The surface this binder covers on HypA, a hydrogenase maturation factor from Eggerthellaceae, has two main parts: an exposed strand edge near the C-terminus and the N-terminal helix beside it. The 65-residue minibinder pairs its own strands with that edge and lays its second helix against the target's helix.

Target sequence: MHELGIMTGVVESVGAAARNAGADKVLKVSLSVGVMTEAIEDALQFAFEALCEQDPLFEGAQLDITMVHPKSRCTECGLVFNHDRYHVVCPECGGFAELLEGKELRIDSIEVDIPDDEEETERKSS

Starting binder: PLFRRRRRRRRNGRLLIELRVVATARRAKAVAAARGAPPPDLDDDEEMYYYFKIFFAAVAEQLQQ

Backbone model:
Amino acid sequence: MHELGIMTGVVESVGAAARNAGADKVLKVSLSVGVMTEAIEDALQFAFEALCEQDPLFEGAQLDITMVHPKSRCTECGLVFNHDRYHVVCPECGGFAELLEGKELRIDSIEVDIPDDEEETERKSS
Amino acid sequence: PLFRRRRRRRRNGRLLIELRVVATARRAKAVAAARGAPPPDLDDDEEMYYYFKIFFAAVAEQLQQ
């Protein structure tokens, strides 16, 4: 399942960022997923839940997914337009279009818990 | 760097980390080439996921430093 492989990488990156910040718990992961990747939101959620069961850092963590809908620019007339994944045709001139967004996978942010000792150490260091 | 990171402190021990990691096929292929990964014998859709896995592994390595 492609979504499990992708989510494994996402969880590894989020875990690395959380541990680097001195966190002991991940509360929320915010992810943006391009429609043109063809990743299925429910499959990503299922994979995330399965991976969280294996790592105490992620116990109870929430995954927020935003789907990024396709947006293109016509290479003939320059019109920027939104479209679905099946119809990539300039509505003005029928020309070819270059995809601007909708085929990416993006980690936007994470929310974590940090022990009080780590907070004081970081505050003094800055 | 494969990511951008900004910390925003919240109350009650919570921290919001704006961690922007953007995977595209173009960026992921460049990272795989730089790491010496061989091109896969896969169709285009499976190839994209292969490269995304390599990309996020590289991001995780950089975040551990």
């Amino acid at each position: 399942m492609h979504e499990l492989g992708i989510m494994t990488g996402v969880v590894e990156s989020v875990g690395a960022a959380a541990r680097n910040a001195g966190a002991d718990k991940v509360l929320k992961v915010s992810l943006s997923v391009g429609v043109m990747t063809e990743a299925i939101e429910d499959a990503l959620q299922f994979a995330f839940e399965a991976l969280c069961e294996q790592d105490p850092l992620f116990e109870g963590a929430q995954l927020d997914i935003t789907m990024v809908h396709p947006k293109s620019r016509c290479t003939e007339c320059g019109l920027v337009f939104n479209h679905d994944r099946y119809h990539v045709v300039c509505p003005e001139c029928g020309g070819f279009a270059e995809l601007l967004e909708g085929k990416e996978l993006r980690i936007d942010s994470i929310e974590v818990d940090i022990p009080d000792d780590e907070e004081e150490t970081e505050r003094k260091s800055s | 760097p494969l990511f951008r990171r900004r910390r925003r402190r919240r109350r009650n021990g919570r921290l919001l980390i704006e961690l922007r990691v953007v995977a595209t096929a173009r960026r992921a292929k460049a990272v795989a080439a730089a790491r010496g990964a061989p091109p896969p014998d896969l169709d285009d859709d499976e190839e994209m996921y292969y490269y995304f896995k390599i990309f996020f592994a590289a991001v995780a390595e950089q975040l551990q430093q």

All structures and binding outcomes here are computer predictions, judged by how a model scores the interface. Substitutions are always in the binder, and each mutant is built from and compared with the best design so far.

## Mutant 1: Y49T+F52Q

In the binder's second helix, Y49 packs against target H2 and I6 and hydrogen-bonds to the T37 backbone, while F52 grazes target L105. What happens when both become smaller and polar?

Result: The mutant is inferior by the score and is dropped. T49 finds no steady partner, and binder E46, M48 and K53 lose their packing. One or both rings probably help seat the helix.

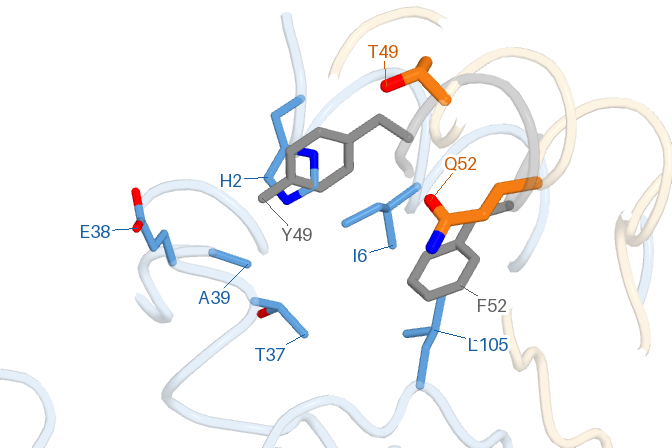
Y49T+F52Q near target H2, I6, T37 and L105, with old side chains gray, new ones orange and target residues blue. Here and below, any dashes link polar atoms that lie close in one sampled model; only those that persist from model to model count as bonds in the text.

## Mutant 2: R10L+L15Y

On the first strand, R10 brushes target E111. On the second, L15 pairs with the backbone of target V112 and packs against V112 and I114. How do leucine and tyrosine compare?

Result: Superior by the score, this becomes the best design so far. L10 packs against target E111, while Y15 keeps the backbone bond and the I114 contact. Binder L16, I17 and F52 gain packing too. Either substitution could be responsible.

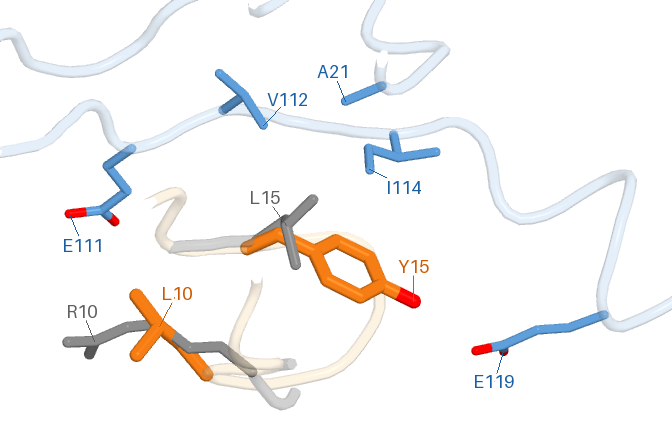
R10L+L15Y beside target E111, V112 and I114.

## Mutant 3: R7Y+F56W

First-strand R7 touches target I114, and helical F56 sits among target G9, V10, L105 and I107. What do tyrosine and tryptophan do here?

Result: The score rates the pair far inferior, and it is discarded. Y7 meets target A21 instead. W56 keeps its packing partners but loses a backbone hydrogen bond to target S13, and binder V21 and F52 lose contacts. Tryptophan may crowd the site, though its effect is not isolated.

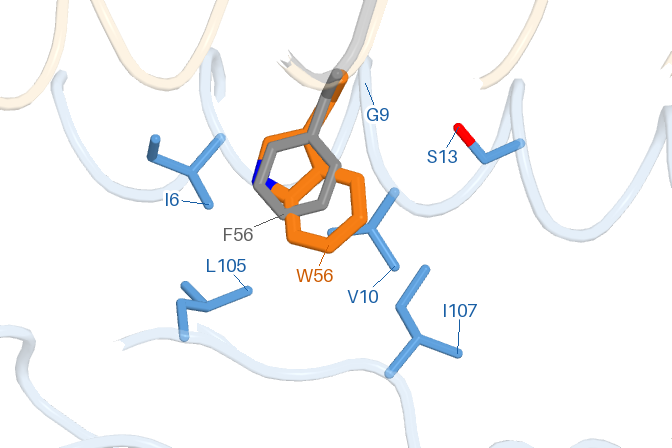
F56W among target G9, V10, S13, L105 and I107.

## Mutant 4: A37V

A37 lies in a binder loop with no steady target contact. Does valine make a difference?

Result: The two designs are comparable by the score, so alanine stays. Valine likewise has no lasting contact.

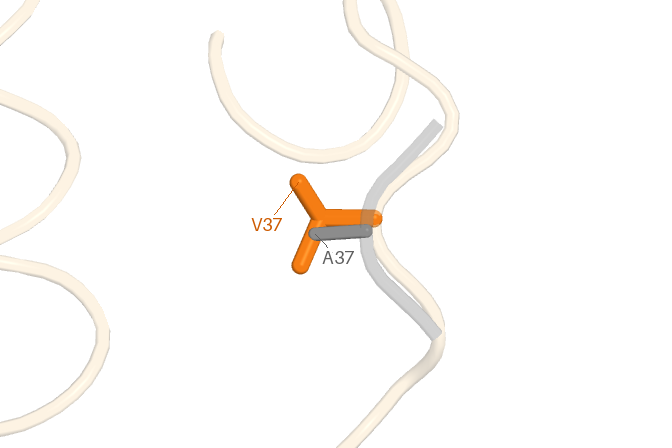
A37V, with no target residue close enough to show.

## Mutant 5: F56L

Binder F56 still lies between the target's helix (G9, V10) and strand (L105, I107). What if it becomes leucine?

Result: Leucine is superior by the score and is carried forward. It keeps target G9, L105 and the backbone bond to S13, and binder R20 no longer sits near the like-charged target R106. A smaller hydrophobic side chain may fit this space more comfortably.

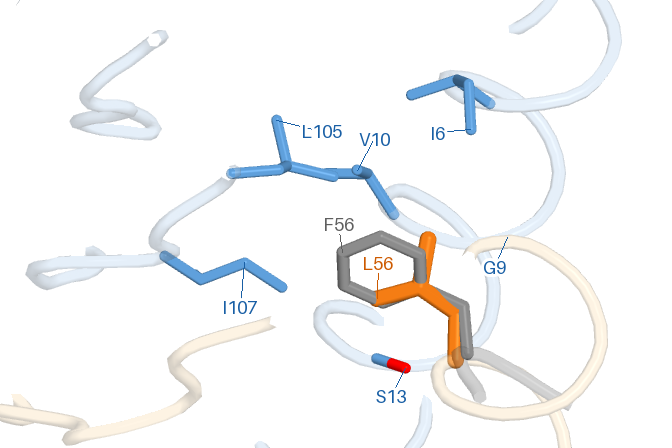
F56L among target G9, V10, S13, L105 and I107.

## Mutant 6: L16W+V22Y

Along the paired strands, binder L16 rests on target S109, and binder V22 on target R106. How do two aromatics fare?

Result: They are far inferior by the score, and neither is kept. Both contacts persist and W16 adds a hydrogen bond to S109, but binder R14 loses its salt bridge to target E111, and binder R20 again approaches R106. The bulk may displace neighbours.

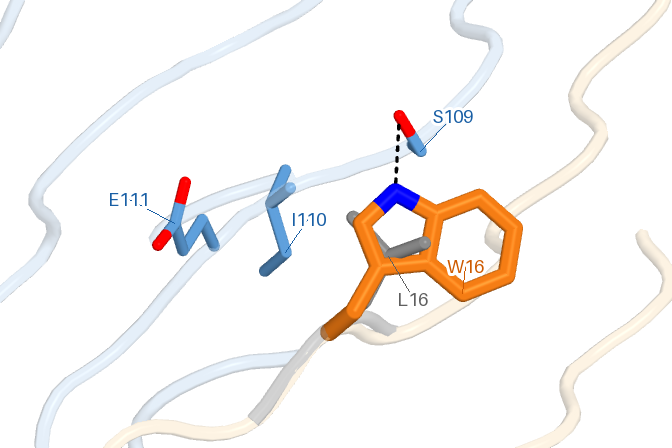
L16W beside target S109, I110 and E111.

## Mutant 7: D45E

D45, in the binder's second helix, lies near another negative charge, target E38. What does lengthening it by one carbon do?

Result: By the score it is far inferior, and aspartate stays. E45 remains near E38, and the contacts do not explain the drop.

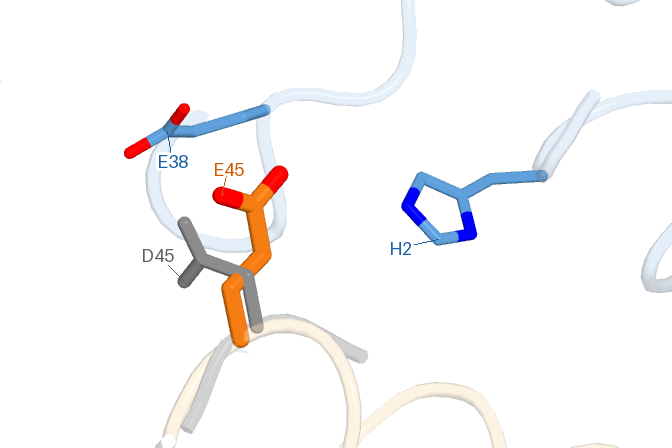
D45E near target H2 and E38.

## Mutant 8: A25L

A25, in the binder's first helix, has no stable contact with the target. Does leucine matter there?

Result: This mutant is superior by the score and becomes the best design so far. L25 makes no steady contact either. Binder L16 gains packing against target E111, while binder Y49 loses a bond to the target's A39 backbone. The benefit is presumably indirect.

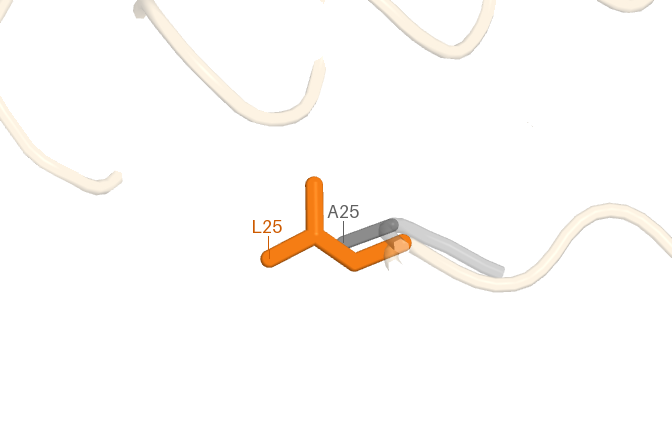
A25L, with no target residue near enough to draw.

## Mutant 9: R7I+L63F

Binder R7 bonds to the backbone of target A21 and touches I114. Late in the second helix, L63 lies against target S13, A16 and A17. What follows when both change?

Result: The score is essentially level, and the pair is not adopted. I7 only skims A21, while F63 trades S13 for target N20. Gains and losses may cancel.

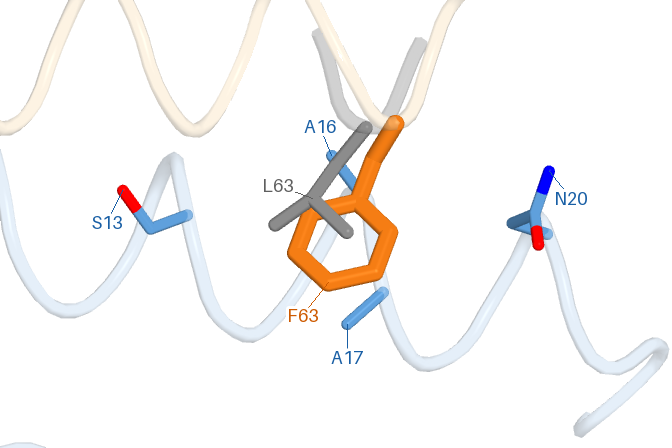
L63F against target S13, A16, A17 and N20.

## Mutant 10: L19V+F52K

Second-strand L19 touches target A17 and pairs with the D108 backbone, and helical F52 covers target I6 and L105. How do valine and lysine serve?

Result: Far inferior by the score, the mutant is dropped. The model cannot place the binder reliably, so new contacts cannot be read. Burying lysine's charge among hydrophobic residues is a plausible cause, but L19V may contribute.

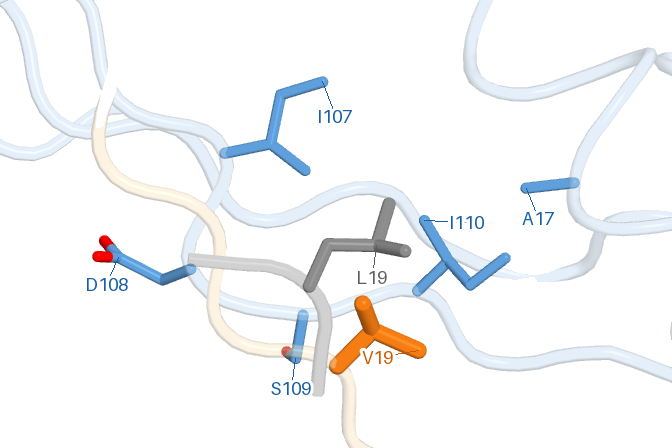
L19V with target A17, I107, D108 and I110.

## Mutant 11: R5L+D45E

First-strand R5 hydrogen-bonds to target N20, and binder D45 still faces target E38. What do these substitutions do together?

Result: The pair is superior by the score, and both are carried forward. L5 just grazes target A17, E45 stays near E38, and binder L19 gains packing against target I107 and S109, although a few contacts elsewhere lapse. Since D45E alone was far inferior, R5L may supply the gain, but the background now also includes A25L.

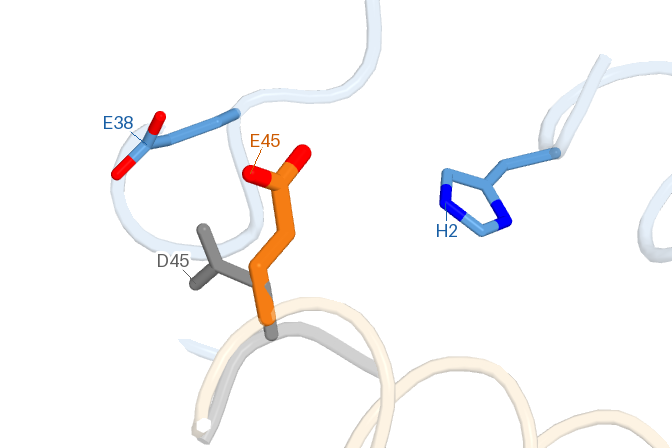
D45E beside target H2 and E38.

## Mutant 12: L63M

Binder L63 now touches target S13 and A17, and its backbone bonds to N20. How does flexible methionine compare?

Result: Methionine is inferior by the score, so leucine stays. M63 adds target A16, but binder L19 loses target S109. A longer side chain here may disturb packing along the strand.

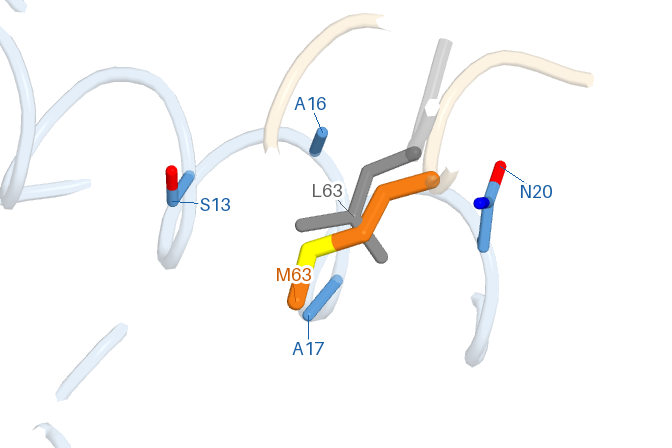
L63M against target S13, A16, A17 and N20.

## Mutant 13: Y15L+A37V

Besides pairing with target V112, binder Y15 now packs against I114 and D117 and hydrogen-bonds to E120. Binder A37 still has no steady partner. What happens with leucine restored and valine in the loop?

Result: The mutant is far inferior by the score and is set aside. L15 touches target V112 and I114 but not D117 or E120, and binder L19 loses its backbone bond to target D108. A37V alone changed little, so losing tyrosine is the likelier cause.

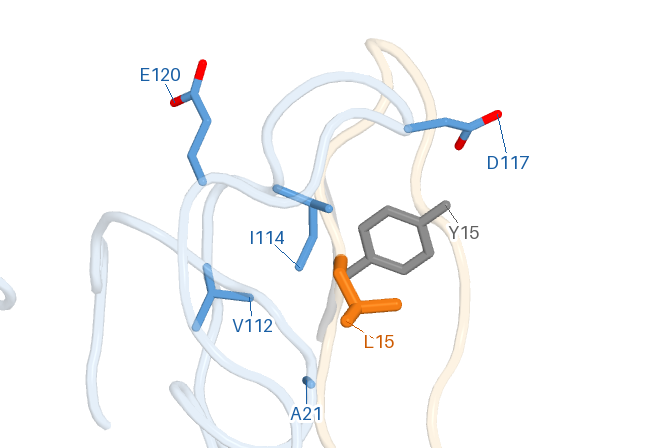
Y15L near target V112, I114, D117 and E120.

## Mutant 14: I17T

Within the second strand, I17 pairs with the backbone of target I110 and packs against I110 and V112. What does threonine, also branched but polar, do?

Result: The score ranks it far inferior, and isoleucine stays. T17 still touches I110, but backbone bonds vanish at binder positions 17 and 19. Hydrophobic packing here probably holds the strands together.

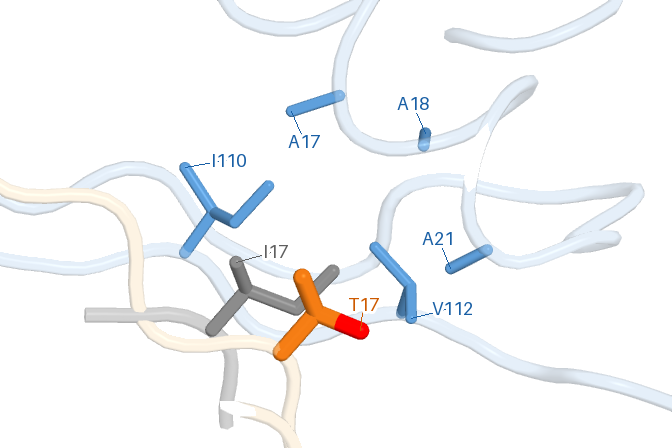
I17T among target A17, A21, I110 and V112.

## Mutant 15: K53R+L63F

On the second helix, K53 lies over target G5, and L63 over target S13 and A17. How do larger side chains fare?

Result: They are inferior by the score and are not kept. R53 retains G5, and F63 contacts target A16, A17 and N20. Binder L56 loses target L105, and binder L19 loses S109 as it did with methionine, hinting that extra bulk shifts the fit.

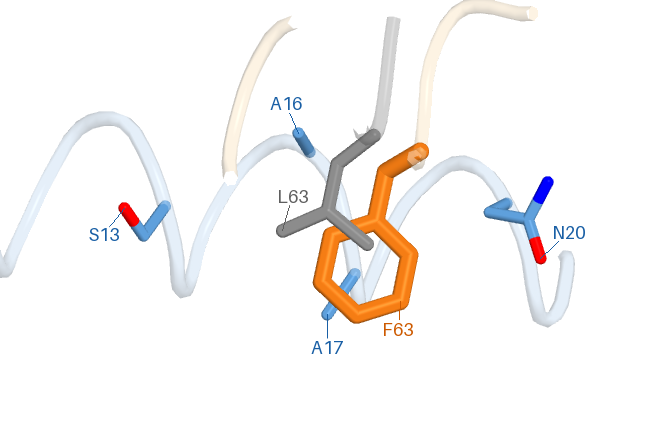
L63F beside target S13, A16, A17 and N20.

## Mutant 16: R9K

First-strand R9 hydrogen-bonds to target T121. Does it matter which side chain carries the positive charge?

Result: The score is about unchanged, and arginine stays. K9 loses the bond and only brushes target D117, suggesting that the bond contributes little.

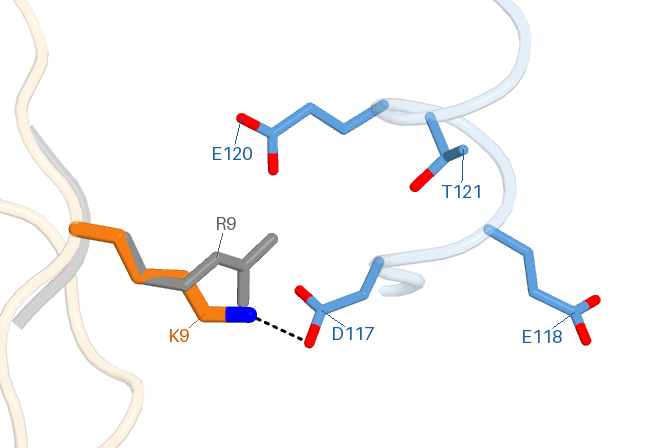
R9K near target D117, E120 and T121.

## Mutant 17: A23I

Third-strand A23 meets target L105 through both backbone pairing and packing. What does a larger hydrophobic residue bring?

Result: Isoleucine is inferior by the score and is rejected. It keeps both contacts, but binder L56 loses L105 and binder L19 loses its bond to target D108. The branched side chain may crowd the junction of strand and helix.

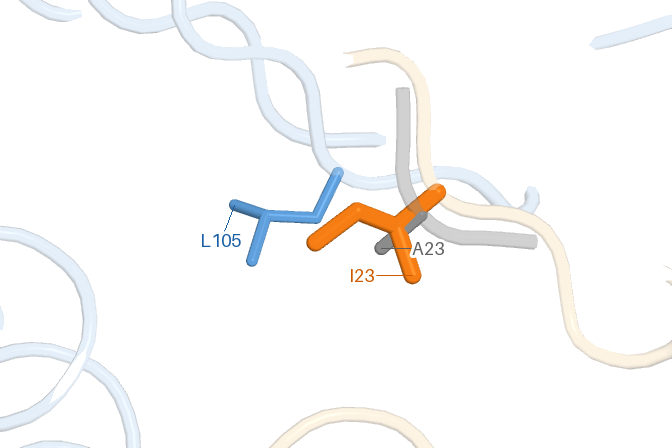
A23I beside target L105.

## The overall best design

Mutant 11 is the overall best, carrying R5L+R10L+L15Y+A25L+D45E+F56L. It is far superior to the start by the score, and its interface is predicted with confidence.

Final binder: PLFRLRRRRLRNGRYLIELRVVATLRRAKAVAAARGAPPPDLDDEEEMYYYFKIFLAAVAEQLQQ

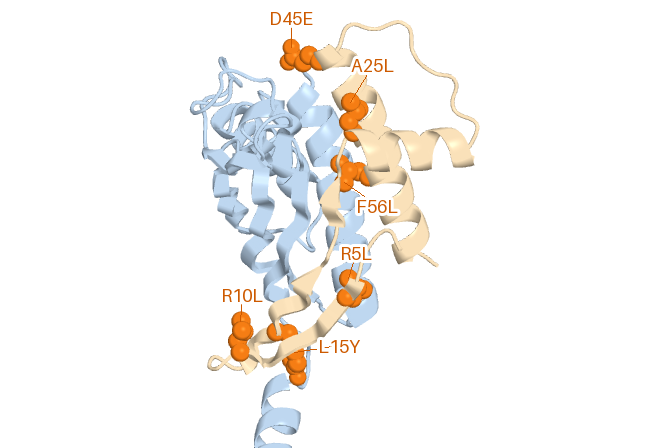
The final complex, with the target pale blue, the binder pale orange and side chains that differ from the start as orange spheres.

## What does this target want?

The predictions favor backbone pairing from binder positions 15, 17, 19, 21 and 23 to target V112, I110, D108, I107 and L105, respectively. Along that edge they prefer tyrosine at 15, reaching the target's acidic C-terminal helix, hydrophobic isoleucine at 17 and small alanine at 23.

On the binder's second helix, they favor keeping aromatic Y49 and F52 over target I6, although neither was changed alone. Leucine suits 56 better than phenylalanine, and no larger residue tried at 63 improves on leucine.

For predicted binding, avoid polar replacements at these hydrophobic contacts and be wary of added bulk at binder positions 16, 22, 23, 56 and 63. A new local contact often comes with a loss elsewhere, so the pairing along the whole strand is the thing to preserve.